# Fitting a helical minibinder to an Enterococcus DUF2513 protein

This site on a DUF2513 domain-containing protein from Enterococcus mixes aromatic and aliphatic side chains with charged and hydrogen-bonding groups. A binder has to cover the greasy parts while compensating the polar groups for any water they lose.

Target sequence: MIDYFSLYKTCLQVISEKKPKQLFDFVNYMSEEKVITDALASGTNQELLMQDTLEVVRNLVDDGLVRATPLRTKDGEDYFFDGLTTSGHSYLEALKSPDFLARAKTFLKEEGIPLTPQAVTKALANLFL

Starting 90-residue minibinder: MSEDERDLEELRRLRREKREAKEGFLRRLEELAARTEEERARAGGDEERIERIDEEFVDEALELLAGHMLENDGYMIMIHRVQMRMYRRR

Computed backbone of the complex, before any changes:
Amino acid sequence: MIDYFSLYKTCLQVISEKKPKQLFDFVNYMSEEKVITDALASGTNQELLMQDTLEVVRNLVDDGLVRATPLRTKDGEDYFFDGLTTSGHSYLEALKSPDFLARAKTFLKEEGIPLTPQAVTKALANLFL
Amino acid sequence: MSEDERDLEELRRLRREKREAKEGFLRRLEELAARTEEERARAGGDEERIERIDEEFVDEALELLAGHMLENDGYMIMIHRVQMRMYRRR
Repeated sequence: MIDYFSLYKTCLQVISEKKPKQLFDFVNYMSEEKVITDALASGTNQELLMQDTLEVVRNLVDDGLVRATPLRTKDGEDYFFDGLTTSGHSYLEALKSPDFLARAKTFLKEEGIPLTPQAVTKALANLFL
Repeated sequence: MSEDERDLEELRRLRREKREAKEGFLRRLEELAARTEEERARAGGDEERIERIDEEFVDEALELLAGHMLENDGYMIMIHRVQMRMYRRR
């Protein structure tokens, strides 16, 4: 079975780094990723793996982590992707680092957010929706 | 009730609980900020004490965030599993 944690992380990384324009581009980039090639090599059904990946994208868009415009085509579902939201970048950074607290504090400082109660509260409420 | 109807109800429940968890996180964050403002007020003009108070607040706020993100991850996984269960039944 596929590791959902790894699949979610890989989807966010591909969208952030490869900047696919539409779903076809995204699927092509994903096809080269280790989480996908390992799953296929271990005998995971290709149709189910594709659906797993599409459900991840749908959930990431629904949760506001990926910015995309859904499209309906004759071949089914598609998207115009516009990268990660700020929340998506923050979530990806948390997935990449065992030192999440230290990275989050550094992120706040680099964004010029004063480390005061009201400023930090507003930042966390708006950046990590 | 059919299996699809049970799964749709579970999705609705999980999505509701996920929203409620976020609202709970925001409430706890606001409560922490309010308590911190009271501590800052008691420090008066003692800038070194205020700096320590704010630093402790940031650390506590980030602990709340870390807990929220773990809870959110759990809901995302549970929702995904239900969605795929419904798909496999087709």

All structures and binding effects here were computed, and none has been tested experimentally. Each variant was compared with its parent sequence, the best design up to that point. Mutations always refer to the binder.

## K18Q and Q83L

Placed in the starting sequence, K18Q and Q83L shifted predicted binding very unfavorably. On binder helix 1, K18 had formed a salt bridge with target D63. On helix 2, Q83 had rested against target E55 and hydrogen-bonded to target N59. The mutations removed the charge and the amide behind those bonds, but the variant could not be reliably positioned, and neither could be blamed alone.

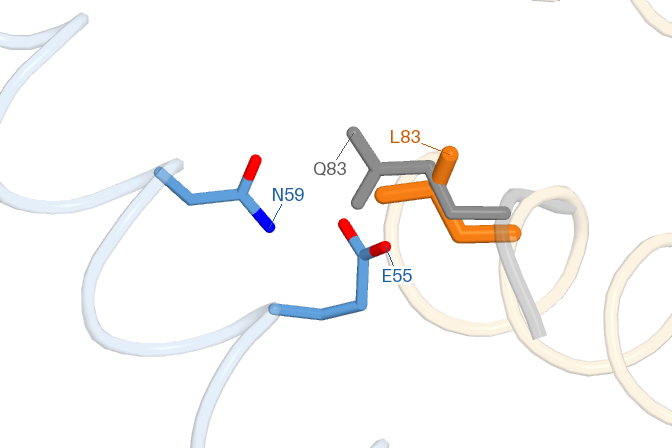
Q83L overlaid on the parent's pose near target E55 and N59, with the old side chain gray, the new one orange and target residues blue. Throughout, dashed lines are the polar contacts of just the one model drawn; some don't hold up in repeat predictions, and the text doesn't count them.

## M69I and D73V

Once M69I and D73V were in helix 2, predicted affinity was higher. I69 kept methionine's contacts with target Y91 and A94 but not F128. V73 gave up aspartate's hydrogen bond to target Y91 and nestled among target F5, Y91 and L95. Taking a carboxylate out of hydrophobic surroundings plausibly helped, though neither mutation was tested alone.

Elsewhere, binder N72 gained hydrogen bonds to target D63 and Y91, and binder E55 paired with target K105. This variant became the parent sequence.

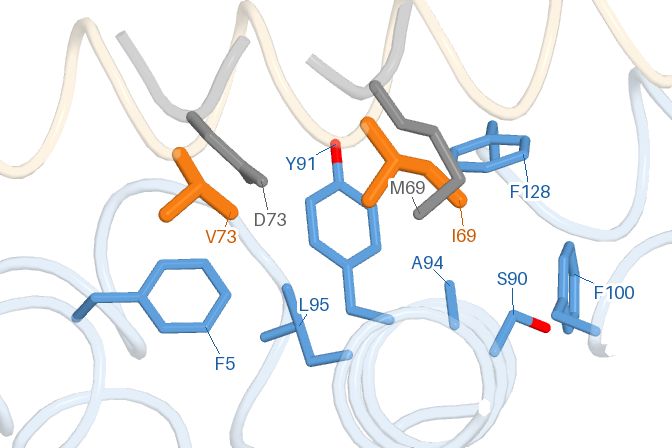
M69I and D73V among target F5, Y91, A94, L95 and F128.

## N72A and H80F

Per the model, N72A with H80F probably lowered affinity sharply. N72 had bonded to target D63 and Y91, while H80, further along helix 2, had bonded to target Y8 and D52. Neither replacement side chain could make those hydrogen bonds, a plausible explanation, although no dependable pose emerged.

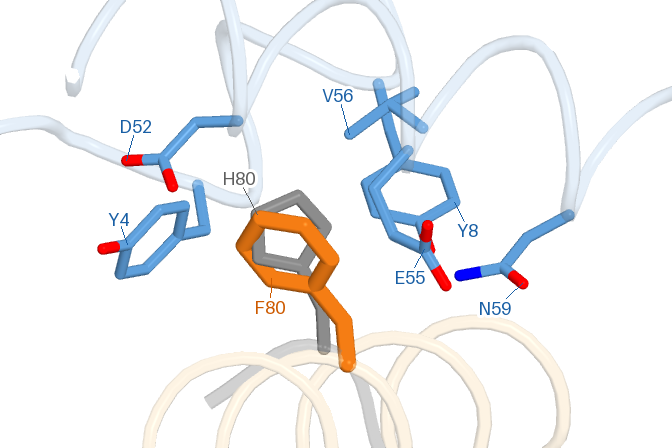
H80F with target Y4, Y8, D52, E55 and V56.

## R81V

The predicted consequence of R81V was roughly preserved binding. Arginine and valine both leaned on target Y4 from helix 2, suggesting that this contact did not need a charge. The mutation was not kept.

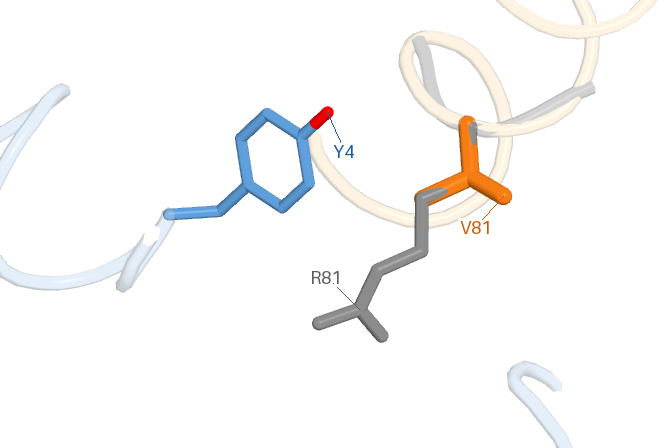
R81V beside target Y4, with the parent overlaid on the new pose.

## F57V

Carrying F57V, the modelled complex appeared about as stable as the parent. This helix 2 position still met target P117 but no longer reached V120. Binder D54 and V58 picked up target P117 and V120 respectively, perhaps compensating for the missing ring. The parent sequence retained F57.

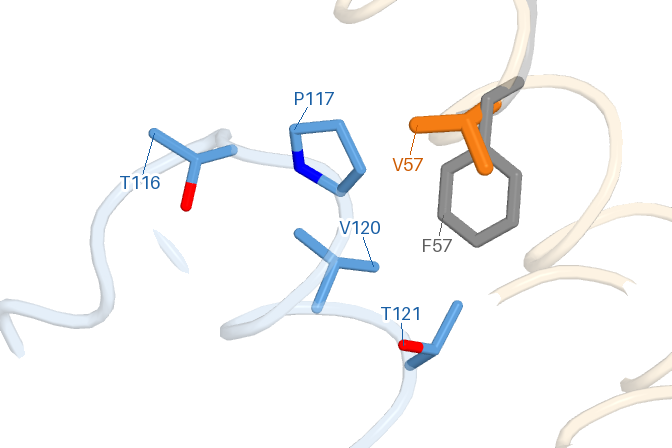
F57V near target P117 and V120.

## Q83L

Placed alone in the parent sequence, Q83L shifted predicted binding unfavorably. Leucine stayed against target E55 but lost the hydrogen bond to target N59, so glutamine's amide seemed to offer something that similar bulk could not.

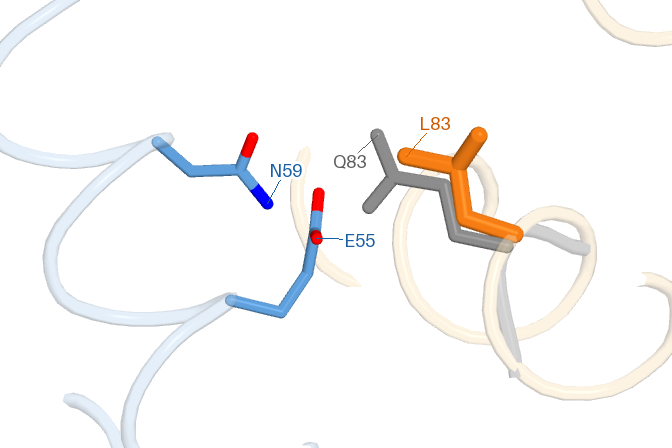
Q83L beside target E55 and N59.

## E55M

With E55M in helix 2, expected affinity was essentially unchanged. The salt bridge to target K105 disappeared, and methionine only grazed target L115. That ion pair apparently contributed little, as is common when water competes for both charges. E55M was not carried forward.

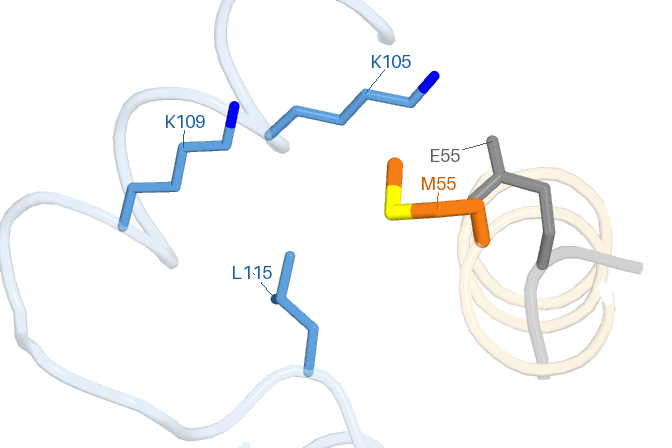
Binder E55M near target K105, K109 and L115.

## K18R

According to the model, K18R probably reduced affinity. Arginine kept the salt bridge to target D63, but binder N72 lost its hydrogen bond to that aspartate, and binder M76 lost contact with target N59. The larger guanidinium group may have disturbed its neighbors despite carrying the same charge.

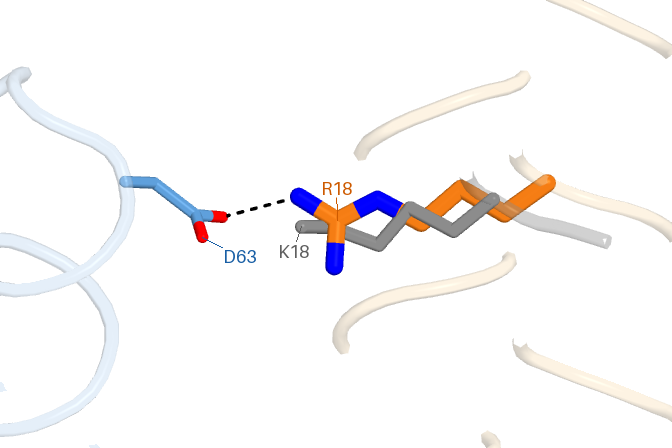
K18R beside target D63.

## M76N and R88Y

The computed consequence of M76N with R88Y was greatly weakened binding. On helix 2, M76 had reached target Y8, N59, L60, D63 and L65, while R88 had touched target L48. A short, polar asparagine would be a poor substitute in methionine's niche, but no trustworthy pose was obtained and the two effects could not be separated.

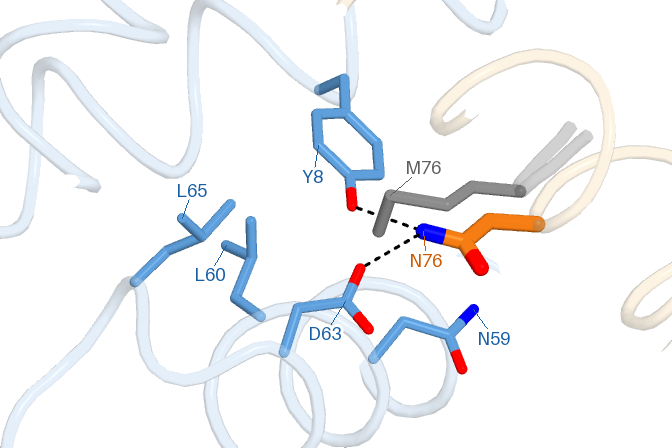
M76N among target Y8, N59, L60, D63 and L65.

## E63Q and M84S

With E63Q and M84S in helix 2, the modelled complex looked less stable than the parent. Q63 made fuller contact with target L101 than glutamate had. S84 traded methionine's packing against target L48, Q51 and D52 for a hydrogen bond to D52. The lost coverage may have outweighed that bond, although E63Q could also have contributed.

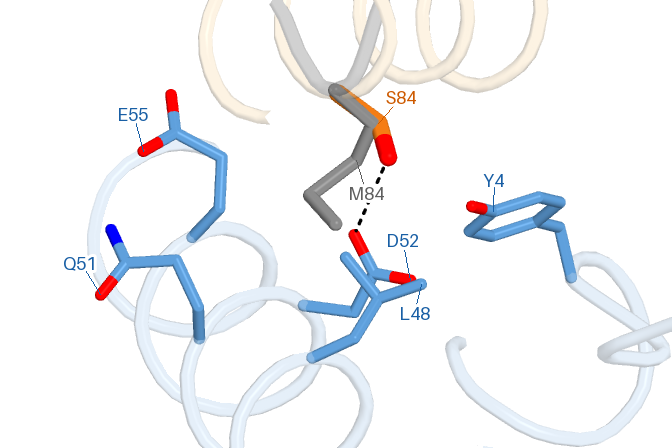
M84S near target L48, Q51 and D52.

## M84F

Introduced into the parent sequence, M84F moved predicted binding steeply downward. The ring met target L48, Q51 and D52 just as methionine had, while binder Y87 lost touch with target L48. A rigid ring may have fitted less well than a flexible chain, but the contacts did not explain so large a drop.

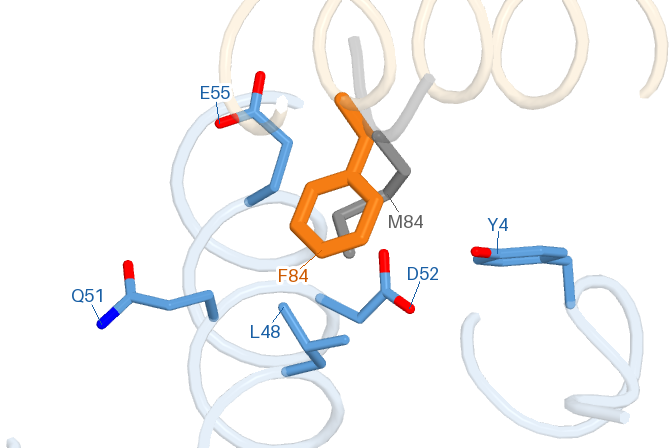
M84F with target L48, Q51 and D52.

## E63I and H80L

Once E63I and H80L were present, computed affinity was lower. Binder position 63 only brushed target L101 before and after. L80 still lay against target Y4, Y8, E55 and V56 but lacked histidine's hydrogen bonds to Y8 and D52. Binder M76 also slipped away from target N59 and L60. That made H80L the likelier cause, without isolating it.

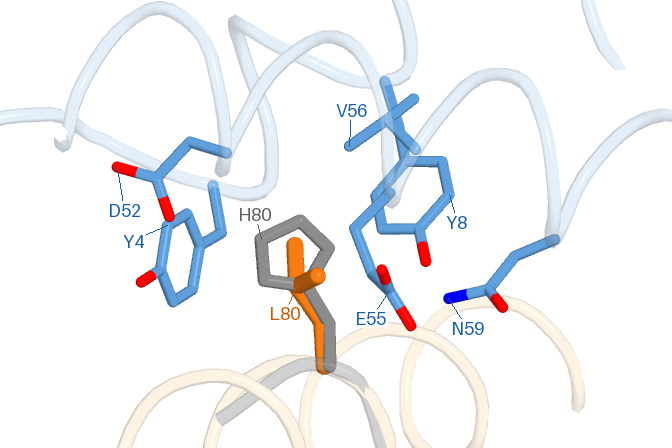
H80L among target Y4, Y8, D52, E55 and V56.

## A66H

Per the model, A66H probably boosted affinity by a large margin. This helix 2 alanine had scarcely reached target L101. Histidine hydrogen-bonded to the backbone of target A94 and settled against A94 and F100, apparently filling unused space while satisfying a polar group.

Binder I69 also gained contact with target F100, and binder K22 bonded to the backbone of target F128. A66H joined M69I and D73V in the parent sequence.

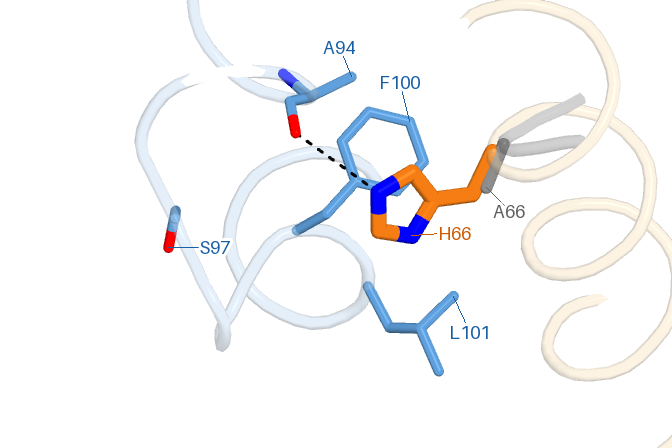
A66H near target A94, S97, F100 and L101.

## I69D

The predicted result of I69D was much weaker binding. Isoleucine had contacted target S90, Y91, A94, F100 and F128. Aspartate gained a hydrogen bond to S90 but lost both phenylalanines, and binder helix 1 shed contacts too. The new bond probably could not repay the cost of putting a charge in this aromatic patch.

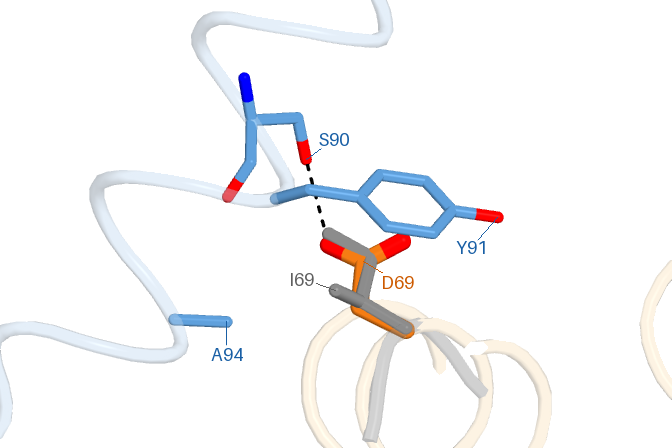
I69D beside target S90, Y91 and A94, with the parent overlaid on the new pose.

## F57L and Y87D

Carrying F57L and Y87D, the modelled complex appeared far less stable than the parent. Toward opposite ends of helix 2, F57 had covered target P117 and V120, and Y87 had covered target L48 and Q51. Neither replacement held a persistent contact. The earlier tolerance of F57V cast suspicion on Y87D, though leucine need not behave like valine.

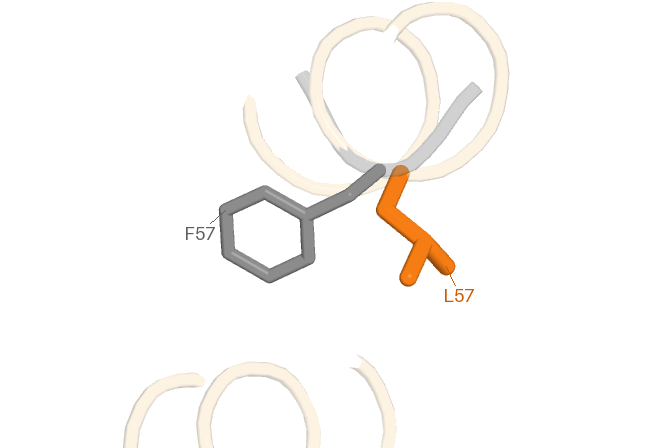
F57L with the parent overlaid on the new pose and no target residue close enough to draw.

## A61V and Y87E

Added to the parent sequence, A61V and Y87E shifted predicted binding very unfavorably. In helix 2, V61 firmed up alanine's marginal contact with target L124, while E87 let go of target L48 and Q51. Both variants with an acid at binder position 87 thus fared badly, possibly through losing the ring's packing, but each carried a second mutation.

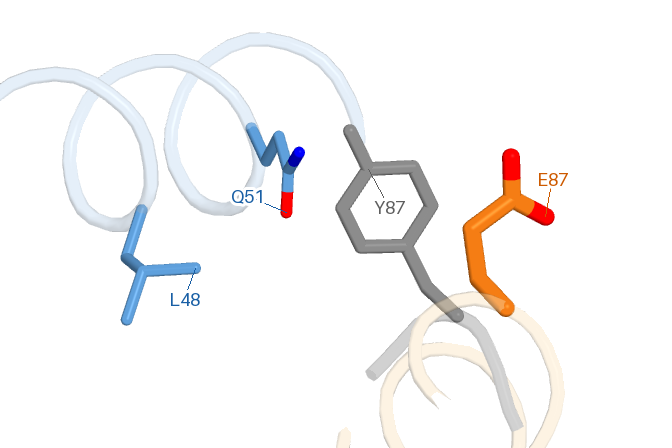
Y87E near target L48 and Q51.

## H80F

With H80F as the only new mutation, predicted affinity was far lower. Phenylalanine still touched target Y4, D52, E55 and V56, but the hydrogen bonds to Y8 and D52 were gone. Binder M76 also lost target N59, L60 and D63. As the leucine variant had suggested, hydrophobic bulk seemed unable to replace histidine's polar ring.

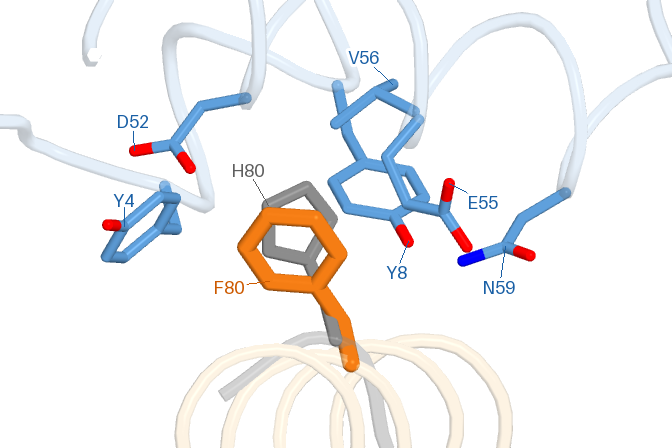
H80F among target Y4, Y8, D52, E55 and V56.

## What this target wants from a binder

The best design carried M69I, D73V and A66H. Its interface was modelled with confidence, and it was predicted to bind far better than the start.

Final sequence: MSEDERDLEELRRLRREKREAKEGFLRRLEELAARTEEERARAGGDEERIERIDEEFVDEALELLHGHILENVGYMIMIHRVQMRMYRRR

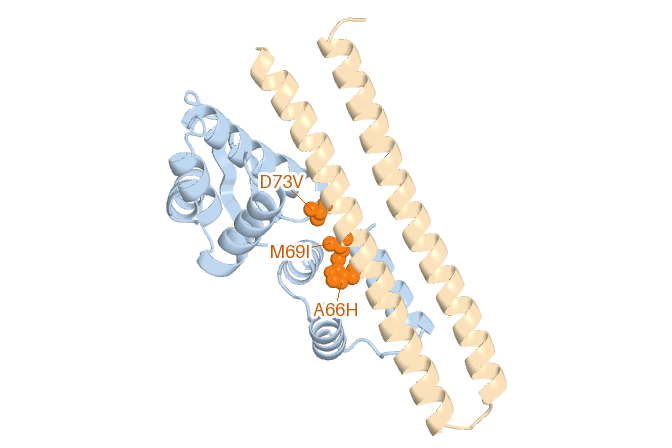
The final complex, with the target pale blue, the binder pale orange and side chains that differ from the start as orange spheres.

The predictions favored an interface carried mainly by binder helix 2. Facing the target's aromatic patch of F5, Y91, F100 and F128, they favored histidine at binder position 66 and the compact hydrophobic pair I69 and V73. Further along, they favored hydrogen bonding from binder H80 to target Y8 and D52, and from binder Q83 to target N59, with a flexible methionine at 84. On helix 1, lysine at 18 suited target D63 better than arginine did.

The binder's polar N72, long hydrophobic M76 and aromatic Y87 also looked worth keeping, though that evidence came from paired mutations. Binder positions 55, 57 and 81 each tolerated a substitution. The predictions argued against an acid at 69 and probably at 87, a bulky ring at 84, and purely hydrophobic side chains at 80 or 83.